# Mutating an antibody Fv against a TusA family sulfurtransferase

The target is a bacterial sulfurtransferase of the TusA family.

Target sequence: MSELPDAHVEWDAGRLGCGEVLVMLRSRMRRLAGGQVLKVTVRDLGAPEEMPAWCRMTRRRLLRADHPDYWIEQRQEP

Starting heavy (HC) and light (LC) chains, each numbered sequentially: VH: EVQLVESGGGLIQPGGSLRLSCAASGFRVSHYPISWVRQAPGKGLEWVSVIRSNGSTYYADSVKGRFTISRDNSKNTLYLQMSSLRAEDTAVYYCARRFLVALEYWGQGTMVTVSS VL: DIQMTQSPFTLSASVGDRVTITCRASQSIFDFLNWYQQKPGKAPKLLIYAASNLQSGVPSRFSGSESGTDFTLTISSLQPEDFATYYCQQSLSSPSTFGQGTKVEIK

Predicted structure:
Amino acid sequence: MSELPDAHVEWDAGRLGCGEVLVMLRSRMRRLAGGQVLKVTVRDLGAPEEMPAWCRMTRRRLLRADHPDYWIEQRQEP
Amino acid sequence: EVQLVESGGGLIQPGGSLRLSCAASGFRVSHYPISWVRQAPGKGLEWVSVIRSNGSTYYADSVKGRFTISRDNSKNTLYLQMSSLRAEDTAVYYCARRFLVALEYWGQGTMVTVSS
Amino acid sequence: DIQMTQSPFTLSASVGDRVTITCRASQSIFDFLNWYQQKPGKAPKLLIYAASNLQSGVPSRFSGSESGTDFTLTISSLQPEDFATYYCQQSLSSPSTFGQGTKVEIK
Repeated sequence: MSELPDAHVEWDAGRLGCGEVLVMLRSRMRRLAGGQVLKVTVRDLGAPEEMPAWCRMTRRRLLRADHPDYWIEQRQEP
Repeated sequence: EVQLVESGGGLIQPGGSLRLSCAASGFRVSHYPISWVRQAPGKGLEWVSVIRSNGSTYYADSVKGRFTISRDNSKNTLYLQMSSLRAEDTAVYYCARRFLVALEYWGQGTMVTVSS
Repeated sequence: DIQMTQSPFTLSASVGDRVTITCRASQSIFDFLNWYQQKPGKAPKLLIYAASNLQSGVPSRFSGSESGTDFTLTISSLQPEDFATYYCQQSLSSPSTFGQGTKVEIK
């Protein structure tokens, strides 16, 4: 069935709103080495618009967006 | 295009009630955090309330117990029900939608004057 | 609650001057700091989001920076249309809070 990107870390953000997710996401992504991938589950209905925008703003690559799941690659250097 | 239009402001006596509306277009009110922000004449901006996409609500201490934020998804409209109004509630009331970390889209505001 | 202390409250400057407005957060807010411009009779307008990102349509003479809990809005060469009041806002947590405002007056 699915070809999912490999993820080094998975995080289910539950029912957190996007504001709270972005705060935690910043911290969780900083723990990853460059090239490592976080799979995050964000159920907030604004996520399909905000998650790609956050990735562009922070220069992190969004490998796949399949709401409520998002695969985000940590940039090689800050 | 995203637009927010406030209405329902006016002159009211202290202790009275008033409901403000914020009609949204270009997006679903259920999908984004939307705040009320007010500004008393000649003063700065004061955050009043927010309703988040998951339905949770928060209020500034100055309005807790007197103001209620709500939304009607079928009308794509937010409301601010104000009761037990005081002179210090006199202000222009704006609704604003958050995108990412900032309040990117603002309405034009509606004036509420609380005076005898 | 997170307090935002903005300075100066008022400044007067000539066209062409470099203007600096500072905002200090009472605790860490990372880069969740936004700047708004407000002209009389108008709604606030977003200038800078996430400390240093210029909003679309905003002239490049505006810039933002951060150092710890200190945030700075800079206008590199003040123009007559920059007469306005400027507000910072933390957007990390509810209640979201604004600075008191800085009124910029053109001499």

All structures and mutation effects here are computed predictions, not measurements.

## 1. HC Y32F

What does HC Y32F do to the starting design?

Predicted binding is essentially unchanged, so the start remains the working design. In CDR-H1, HC Tyr32 packs against target Glu49 and hydrogen-bonds to it. Phenylalanine keeps only the packing, which suggests the hydroxyl adds little.

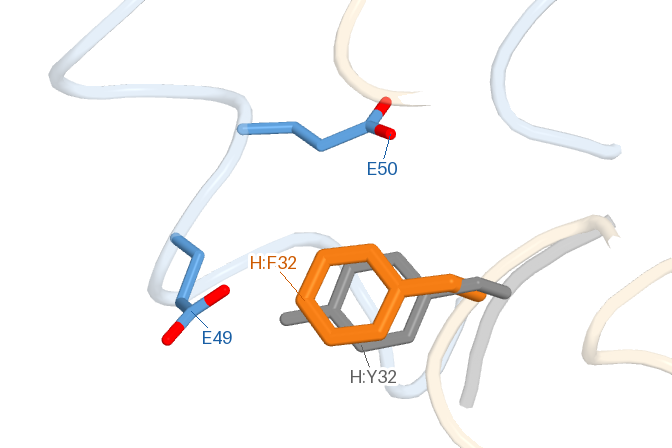
HC Y32F near target Glu49 and Glu50, with the old side chain gray, the new one orange and the target blue. Only one of the repeated predictions is pictured each time, with dashes for its possible hydrogen bonds; the discussion ignores those that don't recur across predictions.

## 2. HC S30T, LC L92Y

How does a variant with HC S30T and LC L92Y fare?

It scores far below the working design and is dropped. HC Ser30 only grazes target Leu45, while LC Leu92 in CDR-L3 rests on target Val23. A bulky tyrosine may crowd that hydrophobic contact, but without a reliable pose neither mutation can be singled out.

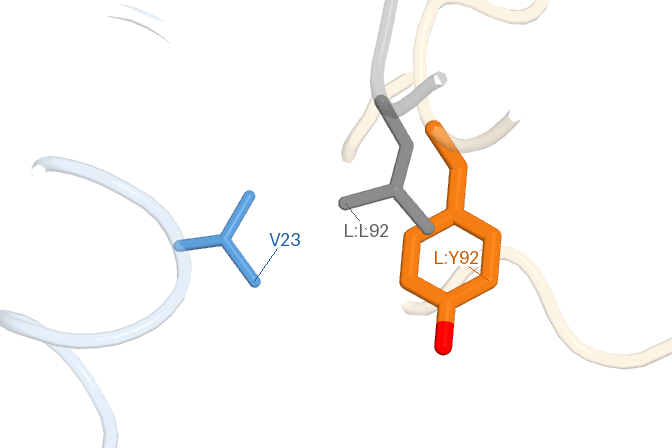
LC L92Y, overlaid on the earlier pose, with target Val23.

## 3. HC R98A, LC F32R

What follows from combining HC R98A with LC F32R?

The pair is computed to be unfavorable and is discarded. HC Arg98 lightly touches target Cys18, Gly19 and Glu50, and LC Phe32 covers target Leu22 and Val23. The variant's placement is uncertain, but a charged arginine plausibly suits that nonpolar patch poorly, and alanine gives up any attraction to Glu50.

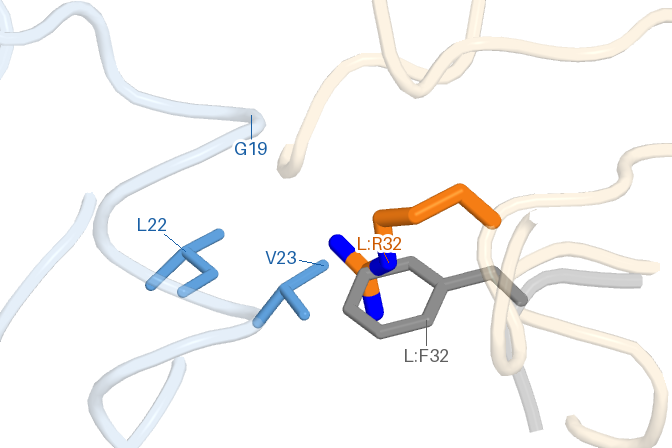
LC F32R with target Gly19, Leu22 and Val23.

## 4. HC Y32G, LC F30Y

What happens with HC Y32G and LC F30Y together?

Predicted binding improves, and this becomes the working design. Glycine gives up the contact with target Glu49, which now forms a salt bridge with HC Arg97, perhaps using the vacated space. LC Tyr30 lies against target Arg26 as phenylalanine did.

The gain comes despite losing the backbone hydrogen bond from HC His31 to target Gly46 and the salt bridge from HC Arg52 to target Glu20. Each mutation's share is unknown.

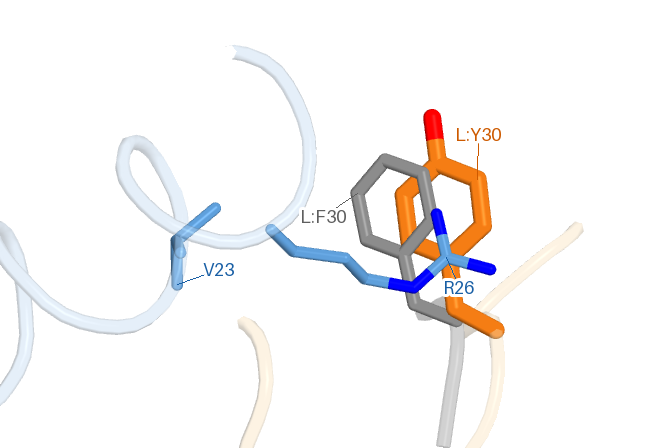
LC F30Y with target Val23 and Arg26.

## 5. HC N54D, HC F99K

How do HC N54D and HC F99K affect the working design?

They are predicted to be severely damaging and are not kept. HC Asn54 hydrogen-bonds to the backbone of target Arg15, and HC Phe99 in CDR-H3 lies across target Glu49, Glu50 and Ala53. No dependable pose emerges. Lysine complements the glutamates in charge but lacks the ring's broad surface, while aspartate cannot donate a side-chain hydrogen bond and may be repelled by target Asp44.

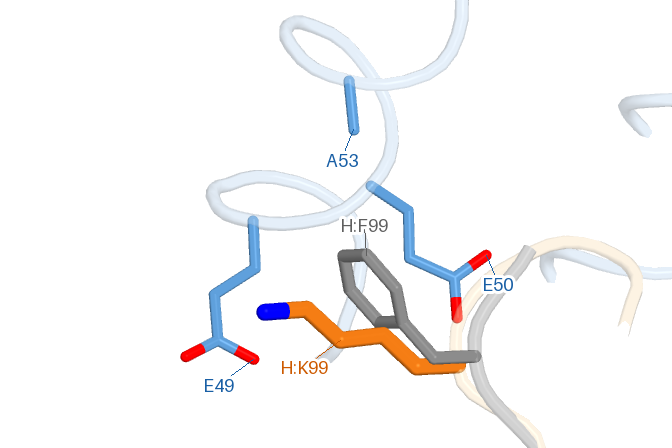
HC F99K, overlaid on the earlier pose, with target Glu49, Glu50 and Ala53.

## 6. LC D31E, LC N53H

Where do LC D31E and LC N53H leave the design?

This variant outperforms the working design in silico and replaces it. LC Asp31 hardly reaches target Arg26, whereas the longer glutamate packs against it and forms a salt bridge. In CDR-L2, histidine turns a glancing contact with target Met57 into packing. Extra reach may help at either site or both.

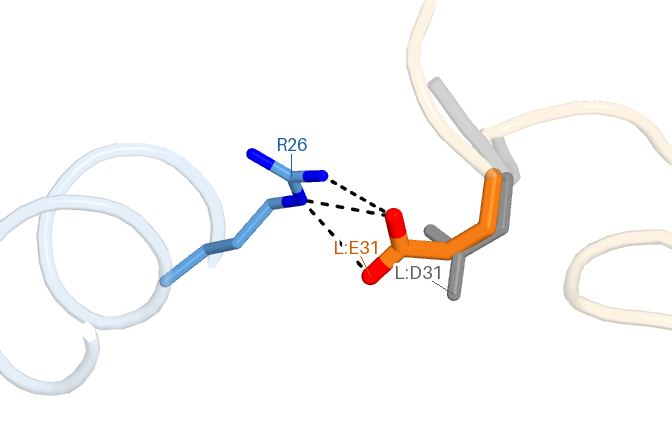
LC D31E with target Arg26.

## 7. HC F99Y, LC Y30F

What if HC F99Y adds a hydroxyl while LC Y30F removes one?

Predicted binding is sharply reduced, and both are rejected. HC Tyr99 still meets target Glu49 and Glu50 but loses Ala53, while LC position 30 stays on target Arg26. The lost packing suggests a poor fit for the added hydroxyl, although the LC reversion may also cost something.

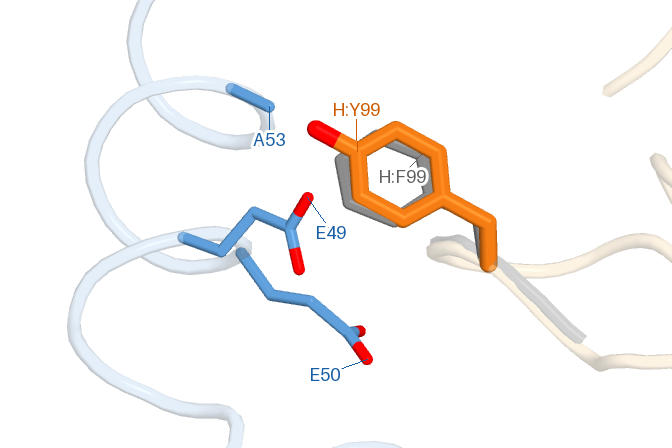
HC F99Y with target Glu49, Glu50 and Ala53.

## 8. HC H31Q, LC Y30R

What is the effect of HC H31Q with LC Y30R?

The combination is computed to be strongly unfavorable and is set aside. It removes the rings that rest on target Leu45 and Arg26, respectively. The model cannot place the variant with confidence, but repulsion between LC Arg30 and target Arg26 is a plausible contributor.

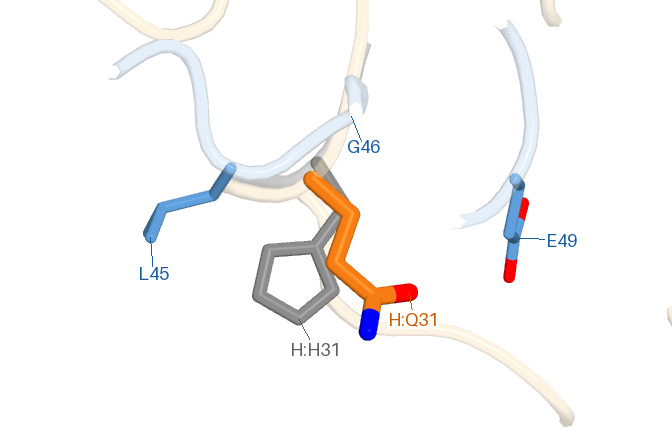
HC H31Q with target Leu45, Gly46 and Glu49.

## 9. HC H31Y, LC H53Y

How does exchanging histidines for tyrosines, through HC H31Y and LC H53Y, turn out?

The variant underperforms in silico, so both histidines stay. HC position 31 still packs against target Leu45 and LC position 53 against target Met57, and HC Leu100 even gains contact with target Leu22. These contacts do not explain the decline.

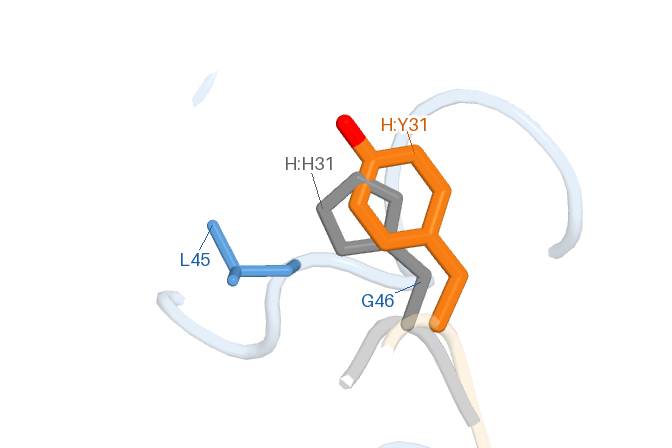
HC H31Y with target Leu45 and Gly46.

## 10. HC L100V, LC A50G

What comes of shortening side chains with HC L100V and LC A50G?

The result scores below the working design and is abandoned. HC Leu100 packs against target Ala53 and Trp54, and its backbone hydrogen-bonds to target Glu50. Valine keeps only Trp54. LC Gly50 scarcely touches target Met57, where alanine packed, and LC Phe32 loses contact with target Arg26.

HC Val101 gains packing on target Met57 and LC His53 a hydrogen bond to its backbone, apparently too little to compensate.

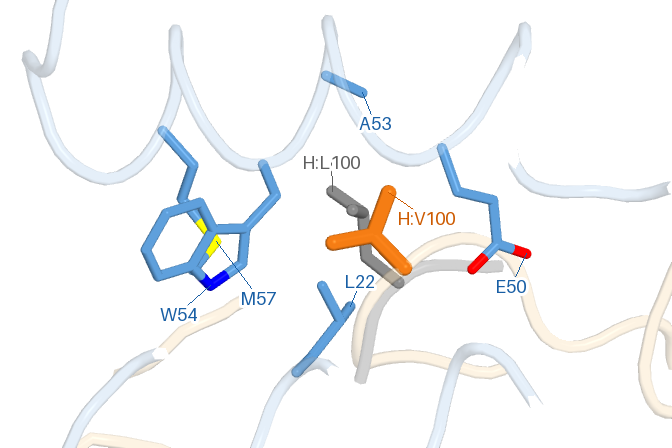
HC L100V with target Leu22, Glu50, Ala53, Trp54 and Met57.

## 11. HC S53R, HC R97I

What does the pairing of HC S53R and HC R97I yield?

It is predicted to be highly damaging, and the working design stands. HC Ser53 hydrogen-bonds to target Asp44, and HC Arg97 pairs with target Glu49. Isoleucine cannot form that salt bridge, and arginine may be too large for the serine's site despite its suitable charge. With no trustworthy pose, both explanations are tentative.

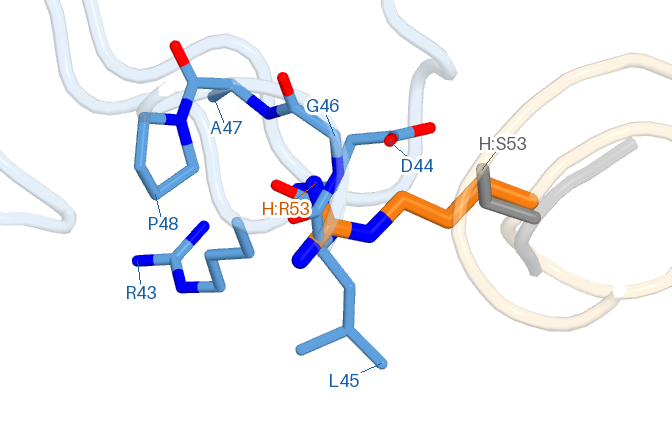
HC S53R, overlaid on the earlier pose, beside the target stretch from Arg43 to Pro48.

## 12. HC V101L

What does HC V101L do on its own?

It is predicted to be advantageous and joins the working design. In CDR-H3, valine makes no consistent target contact, while leucine reaches target Gly19. Glycine leaves the helix surface exposed, and the longer hydrophobic side chain probably fills that space.

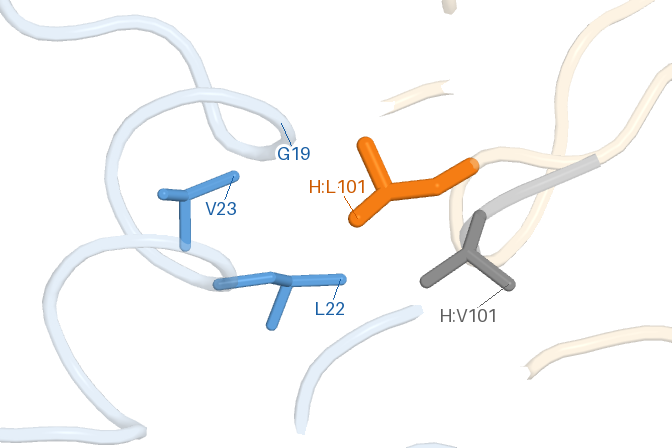
HC V101L with target Gly19, Leu22 and Val23.

## 13. LC Y30W, LC E31D

How do the neighboring mutations LC Y30W and LC E31D perform?

Predicted binding is reduced, and neither is adopted. Tryptophan keeps the packing on target Arg26, aspartate keeps the salt bridge, and LC His53 gains a hydrogen bond to the backbone of target Met57. The shorter acid may pair less comfortably, but the contacts show no clear cause.

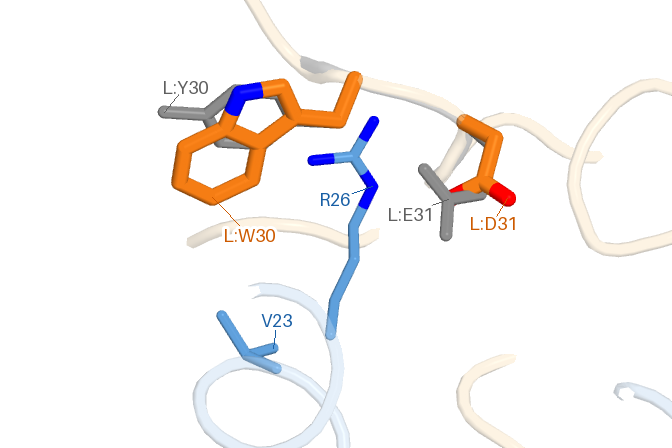
LC Y30W and LC E31D with target Val23 and Arg26.

## 14. HC G32F, LC Y30W

What if LC Y30W is paired with HC G32F instead?

This variant scores above the working design and takes its place. LC Trp30 offers target Arg26 a broader aromatic face than tyrosine, which could favor a cation–π interaction. HC Phe32 just brushes target Glu49, where glycine made no steady contact, and the HC Arg97 salt bridge to Glu49 disappears, so that bridge seems dispensable here.

Because tryptophan appears in both variants, the comparison casts suspicion on LC E31D in variant 13, though HC G32F could instead account for the difference.

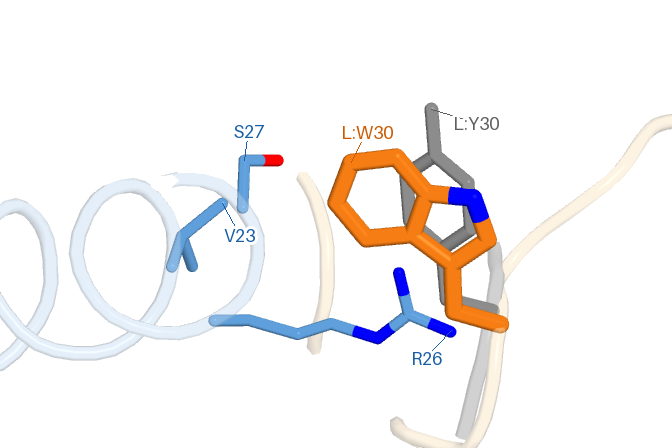
LC Y30W with target Val23, Arg26 and Ser27.

## 15. HC R28P, HC V29I

What do HC R28P and HC V29I change?

They are predicted to be tolerated, with no clear gain, and are not carried forward. Neither CDR-H1 position contacts the target consistently before or after, which probably explains the indifference.

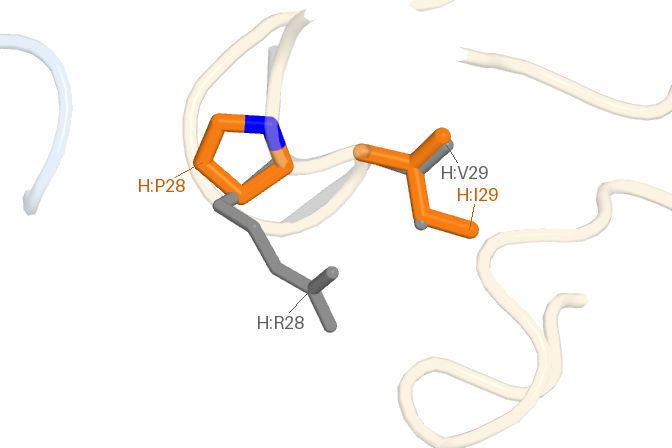
HC R28P and HC V29I, with no target residue near enough to draw.

## The resulting design

Variant 14 is the best overall, scoring far above the start with a confidently predicted interface. Its net mutations are HC Y32F and V101L, and LC F30W, D31E and N53H.

Final sequences: VH: EVQLVESGGGLIQPGGSLRLSCAASGFRVSHFPISWVRQAPGKGLEWVSVIRSNGSTYYADSVKGRFTISRDNSKNTLYLQMSSLRAEDTAVYYCARRFLLALEYWGQGTMVTVSS VL: DIQMTQSPFTLSASVGDRVTITCRASQSIWEFLNWYQQKPGKAPKLLIYAASHLQSGVPSRFSGSESGTDFTLTISSLQPEDFATYYCQQSLSSPSTFGQGTKVEIK

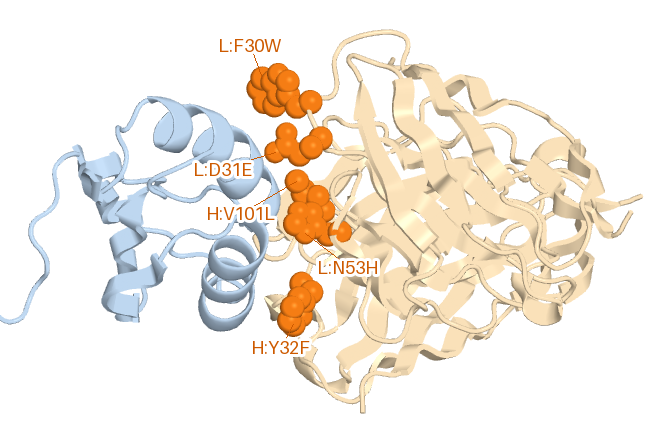
The final complex, with the target pale blue, the binder pale orange and the changed side chains as orange spheres.

## What the predictions favor

Most mutations come in pairs, so these preferences are largely inferred. The predictions favor a hydrophobic CDR-H3: HC Phe99 across target Glu49, Glu50 and Ala53, HC Leu100 against Ala53 and Trp54, and HC Leu101 over Gly19, the only gain traced to a single mutation.

Target Arg26 appears best served by an aromatic at LC position 30 and glutamate at LC position 31. Nonpolar LC Phe32 and Leu92 cover target Val23, while LC Tyr49, Ala50 and His53 surround target Met57. At the target's loops, HC His31 packs on Leu45, and the small polar HC Ser53 and Asn54 hydrogen-bond to Asp44 and the Arg15 backbone.

The predictions argue against replacing packing rings with charged side chains, placing positive charge beside target Arg26, and shortening HC Leu100 and LC Ala50 together. Extra bulk is also suspect where contact already exists, as at HC positions 53 and 99 or LC position 92.